Researcher: This site on a Carboxydocella phosphoesterase is mostly loops, mixing histidines and positive charges with an exposed tryptophan and a cysteine. A binder has to cover the nonpolar patches without leaving polar groups stranded. The candidate is a 74-residue helical minibinder.

Target: MKILVFSDTHGRWQLCREVLDREGRADAILHAGDHYDDAIALSQVIEVPVYGVKGNCDWAGPEEKKLVLADVPLLLLHGHRYGAKSGLSSLYYKGQEEGVRIVVFGHSHIPVQEDDGQVLLFNPGSLARPRTGSPYGSYGRLWLEQDGIRVEIVEWRP

Starting binder: QRLNGFSLESVAFWIEWQEAKETDPELAEMLYREAQMKAPEWMKKTGAESFSDLLEGLDDYVEENYPHFHHHHQ

Modeller: All the structures and outcomes we discuss are computed, and none is measured.

Researcher: Binder A28, in helix 2, only grazes target W59. Suppose A28D were introduced. What would happen to binding?

Modeller: It is predicted to improve, so A28D carries forward. D28 lies against W59 and forms a salt bridge with target K54, which probably accounts for the gain, although neighbouring contacts also shift.

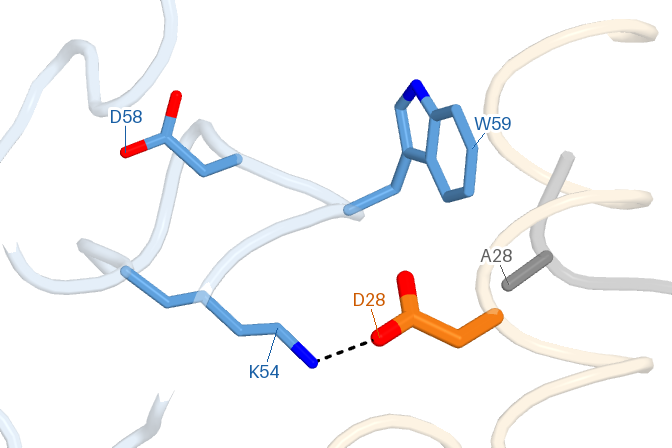
A28D near target K54, D58 and W59, with the old side chain gray, the new one orange and target residues blue. Dashes in these pictures mark polar contacts in a single prediction; the text follows the consensus of the predictions, so the two can differ.

Researcher: Binder E56, in helix 3, rests on target H10, hydrogen-bonds to H109 and pairs with R131. How does E56L compare with the best design so far?

Modeller: Its predicted binding falls far short, and no reliable pose emerges. Leucine can make neither the hydrogen bond nor the salt bridge, which may matter in this version of the binder.

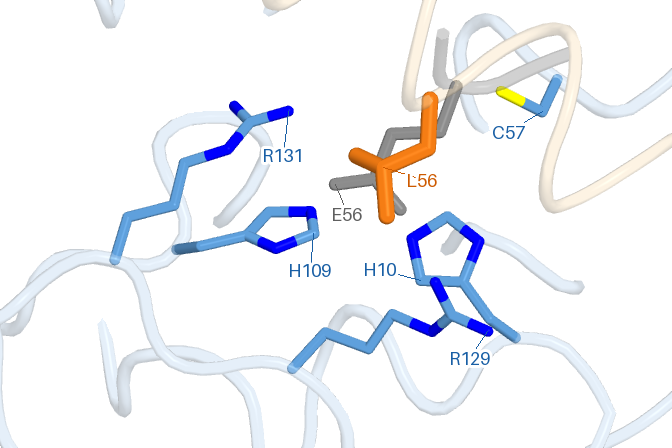
E56L among target H10, H109, R129 and R131.

Researcher: Binder K21, in helix 1, hydrogen-bonds to the backbone of target D58 and touches N56 and the like-charged K54. Would you keep K21I or drop it?

Modeller: Drop it; predicted binding suffers badly, and the placement becomes uncertain. Isoleucine removes a possible repulsion, but its side chain has no hydrogen-bond donor for the target backbone, likely the greater cost.

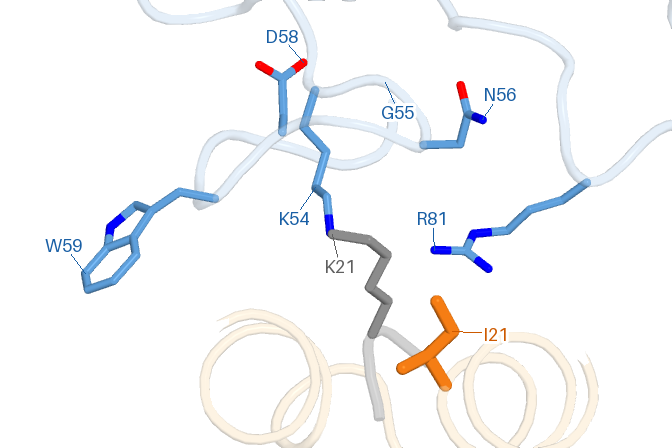
K21I beside target K54, N56 and D58.

Researcher: Binder E22, in helix 1, lies against target R81, and L55, in helix 3, against target C57. Suppose we introduce E22R/L55F?

Modeller: Binding is expected to weaken sharply, with no dependable pose. Arginine could repel R81 and phenylalanine could crowd C57, but this round cannot separate the two.

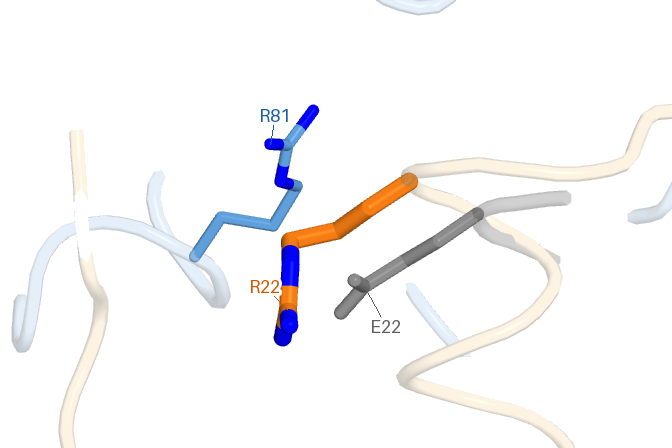
E22R beside target R81.

Researcher: How does E22A compare, changing only that neighbour of target R81?

Modeller: It falls short in the prediction. A22 just brushes the target's R81 and E63. Binder Q18 gains a hydrogen bond to R81, but that apparently cannot replace an acid next to the arginine.

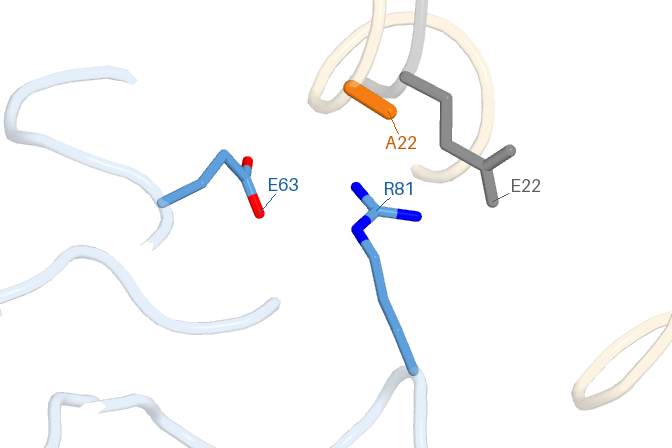
E22A near target E63 and R81.

Researcher: Back to binder K21 and its bond to the target D58 backbone. Keep or drop K21N?

Modeller: Drop it; modelled binding is weaker and the pose unresolved. Asparagine can donate hydrogen bonds, which may be why it costs less than isoleucine, but it probably lacks lysine's reach.

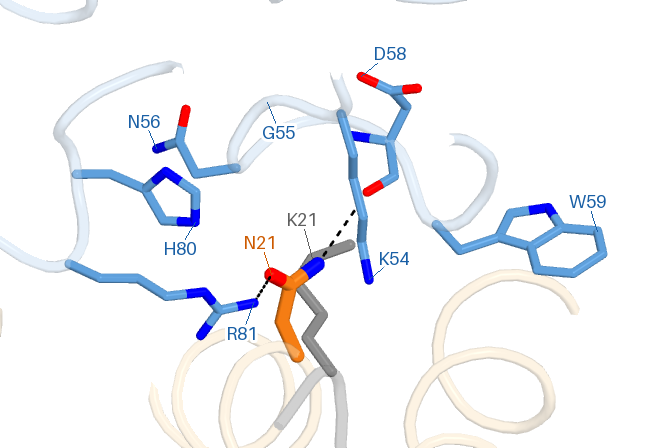
K21N near target K54, N56 and D58.

Researcher: Binder E22 still leans on target R81, while D28 pairs with target K54 and touches W59. What would E22D/D28P do?

Modeller: Binding would likely improve, and both substitutions carry forward. D22 forms a salt bridge with R81, while P28 gives up the K54 bridge and only skims W59. Binder W17 regains contact with W59, and K21 regains a hydrogen bond to the target N56 backbone and no longer sits close to K54. Either substitution, or both, could be responsible.

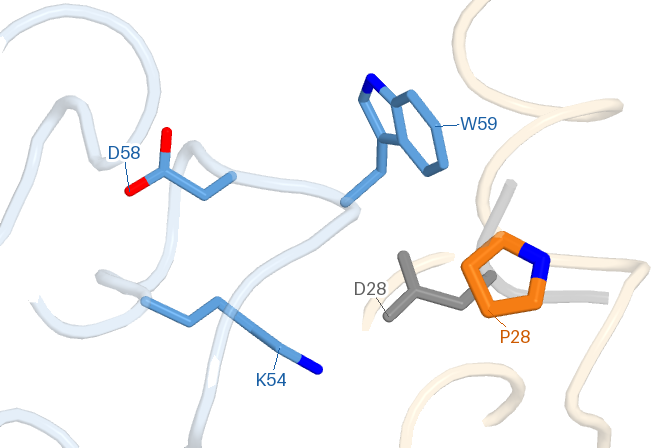
D28P near target K54, D58 and W59.

Researcher: Binder R33, in helix 2, has no lasting target contact. E56 now pairs with both target R129 and R131, besides touching H10 and H109. How does R33H/E56R compare?

Modeller: It is predicted to bind far more weakly, with no trustworthy pose. An arginine facing two arginines is the natural suspect, though R33H may contribute.

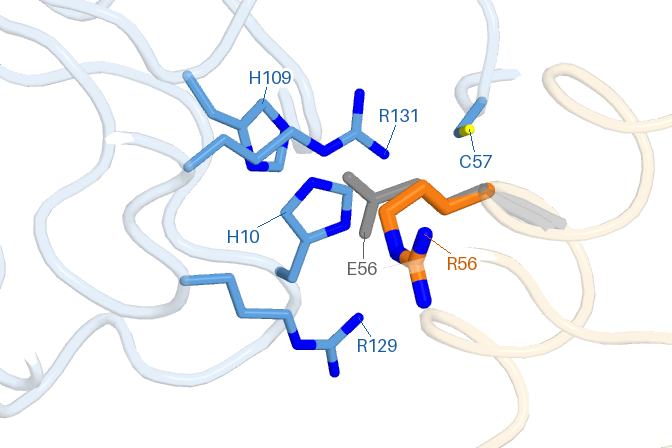
E56R, laid onto the earlier design's pose, among target H10, H109, R129 and R131.

Researcher: Binder E29, in helix 2, lies against target W59. Would you keep E29V?

Modeller: No; computed binding suffers greatly. V29 still touches W59, while binder E56 loses its bridge to R129 and nears the like-charged target D34. The local contacts don't explain so large a loss, though a short, branched side chain may seat the helix differently.

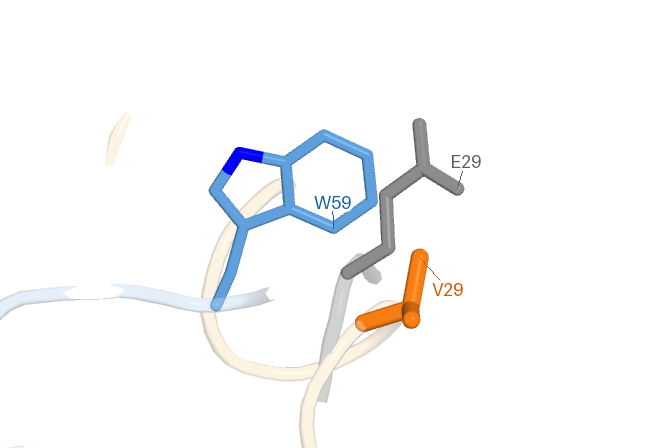
E29V against target W59.

Researcher: Suppose we introduce E29D/E56K, changing that W59 contact along with the glutamate between target R129 and R131?

Modeller: Binding would probably weaken a great deal, and no pose is convincing. Lysine brings positive charge to the arginines, and aspartate has less length to lay along W59. Either could be the cause.

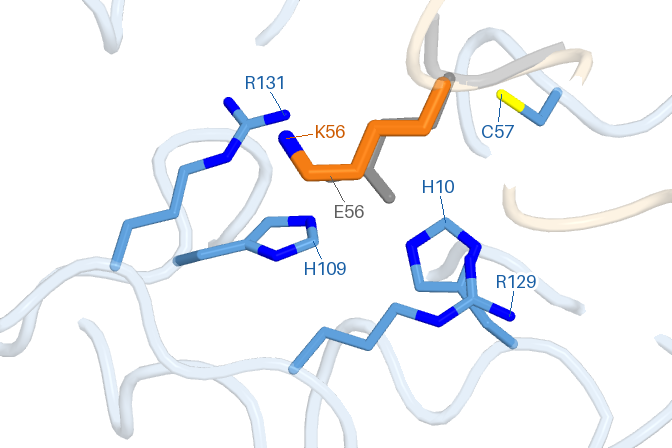
E56K, laid onto the earlier design's pose, near target H10, H109, R129 and R131.

Researcher: Binder W14, in helix 1, covers target N56 and C57, whereas A39, in helix 2, has no regular partner. How does W14F/A39G compare?

Modeller: It falls far short in predicted affinity. Neither new residue holds a contact, and binder E56 again loses R129 and approaches target D34. The smaller ring may not reach C57, and glycine may loosen helix 2; their shares are unknown.

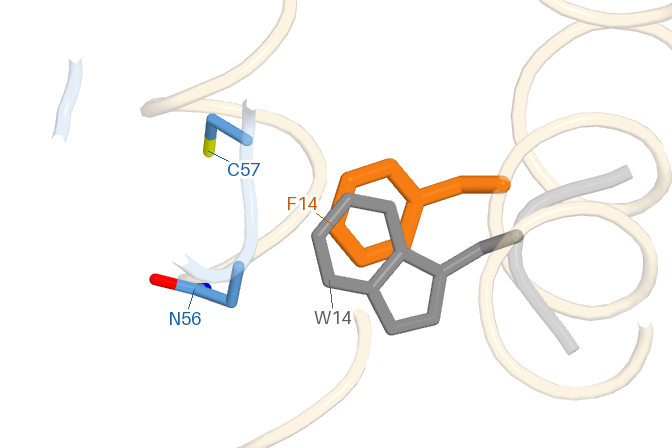
W14F near target N56 and C57.

Researcher: Keep or drop E29D alone, at the contact with target W59?

Modeller: Drop it; predicted binding is much poorer, without a settled pose. The charge is unchanged, so, taken with valine, this suggests that glutamate's length matters. It also means the E29D/E56K result tells us little about lysine.

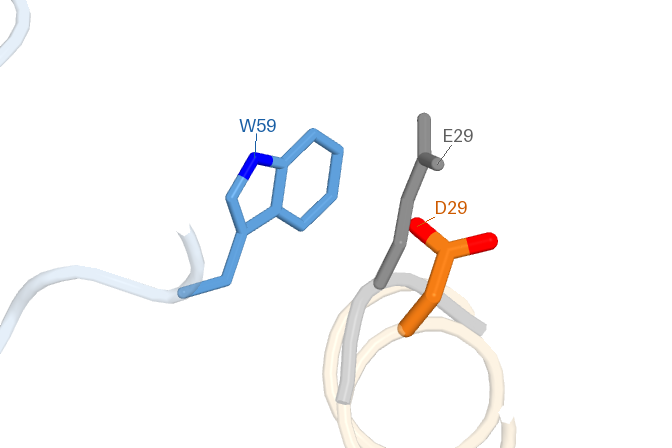
E29D beside target W59.

Researcher: What would happen with E29D/L55A, altering the binder's contacts with both target W59 and C57?

Modeller: Binding is expected to drop steeply, again with no clear placement. Alanine could leave C57 uncovered, but E29D does such damage alone that the effect of L55A can't be read.

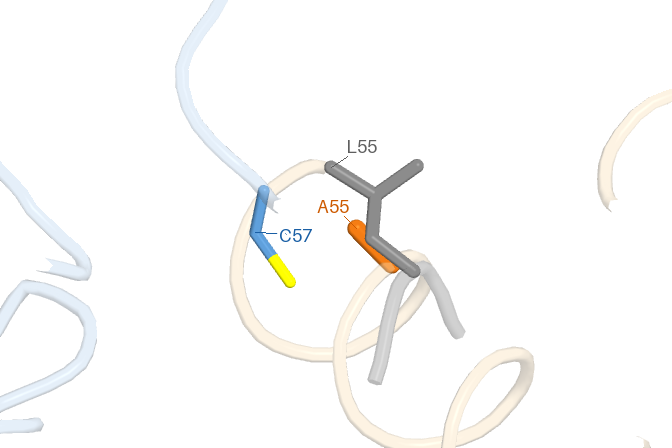
L55A beside target C57.

Researcher: The best design so far has D22 and P28, and its E56 contacts target H10, H109, R129 and R131. How does E56L compare in this background?

Modeller: It outperforms that design by a wide predicted margin and carries forward. L56 nestles against H10, H109 and R129, although the salt bridges go, as does the hydrogen bond from binder S52 to H10. Histidine rings and an arginine's carbon chain offer surfaces that leucine can cover, plausibly without the cost of stripping water from a carboxylate.

The same substitution fared very poorly before E22D/D28P. That pair may steady the binder enough to spare the salt bridges, but the contacts don't establish why the outcome reverses.

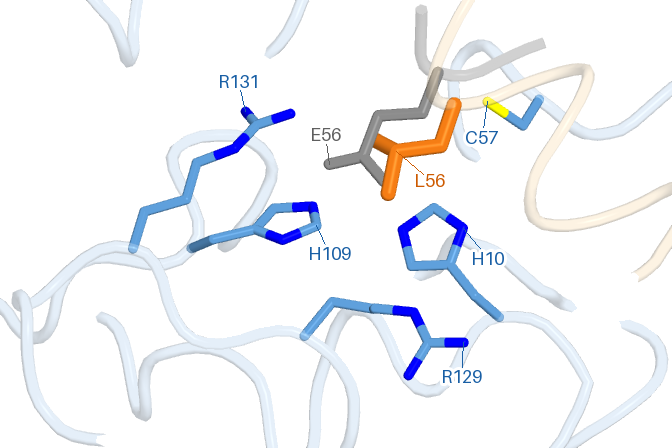
E56L amid target H10, C57, H109, R129 and R131.

Researcher: With binder L56 against target H10, H109 and R129, would you keep L56K?

Modeller: No; modelled binding suffers severely, and the pose is lost. Lysine probably meets repulsion from R129 and R131, consistent with both earlier variants carrying a positive charge here.

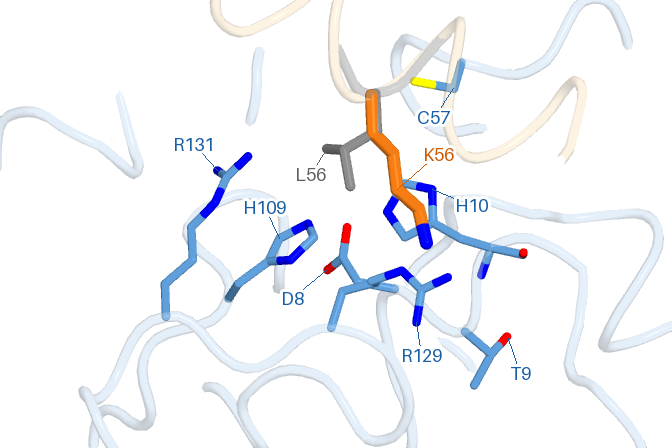
L56K, laid onto the earlier design's pose, near target H10, H109, R129 and R131.

Researcher: Binder Y32, in helix 2, rests on target W59. Suppose Y32W were introduced?

Modeller: Binding would likely be much weaker. W32 still meets W59, and binder S52 recovers its bond to H10. However, binder W17 loses target C57, while K21 loses its D58 backbone bond and approaches the positive R81. The larger ring may displace helix 1.

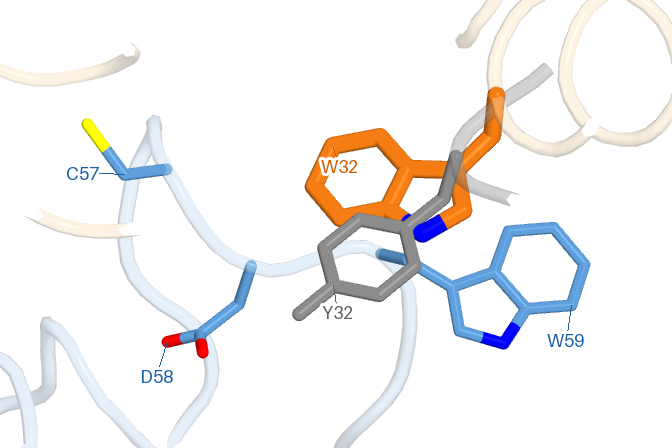
Y32W beside target C57, D58 and W59.

Researcher: And how does Y32S compare, at the same contact with target W59?

Modeller: It falls far short in the prediction, with no credible pose. Serine keeps a hydroxyl but lacks the ring. Together with tryptophan, that suggests a space suited to a ring of tyrosine's size.

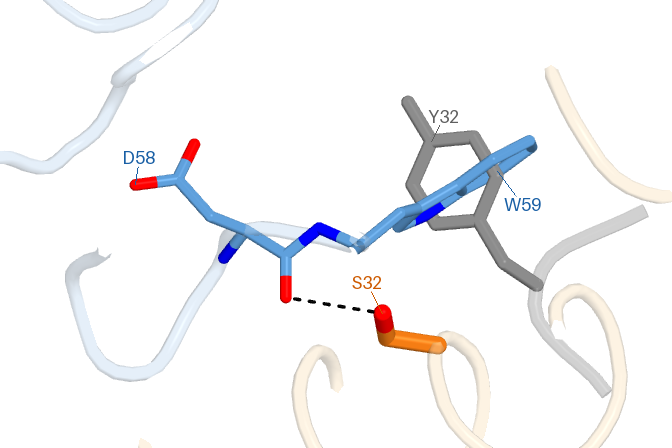
Y32S near target D58 and W59.

Researcher: Which design comes out best overall?

Modeller: The one carrying E22D/A28P/E56L relative to the start. It is predicted to bind far better than the starting binder, and its interface is modelled with confidence.

Final binder: QRLNGFSLESVAFWIEWQEAKDTDPELPEMLYREAQMKAPEWMKKTGAESFSDLLLGLDDYVEENYPHFHHHHQ

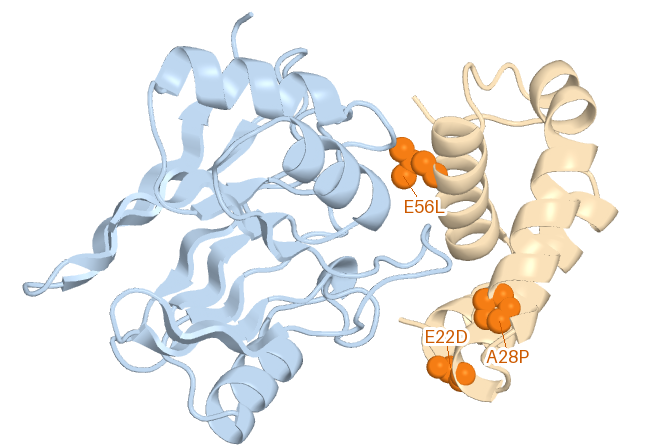
The whole final complex, with the target pale blue, the binder pale orange and side chains that differ from the start as orange spheres.

Researcher: So what does this target want from a binder?

Modeller: The predictions favor close-fitting cover for the target's C57 to W59 loop. Binder W14, W17 and L55 meet C57, while W17, E29 and Y32 surround W59. The evidence is most direct for glutamate at 29 and tyrosine at 32, since W14 and L55 change only alongside other substitutions. Position 21 favors a long donor, lysine, that reaches the target backbone at N56 and D58.

Acids answer the target's positive charges: binder D22 pairs with R81, D53 with R12 and R129, D60 with R131, and D59 and E63 with K85. Of these, only position 22 is varied. Binder Q18, S52 and Q74 add hydrogen bonds, also untested. At position 56, leucine is favored against the target's histidines, but only with D22 and P28 in place.

The predictions argue against positive charge at 56, removing the acid at 22, shortening 21 or 29, and making 32 either bulkier or much smaller.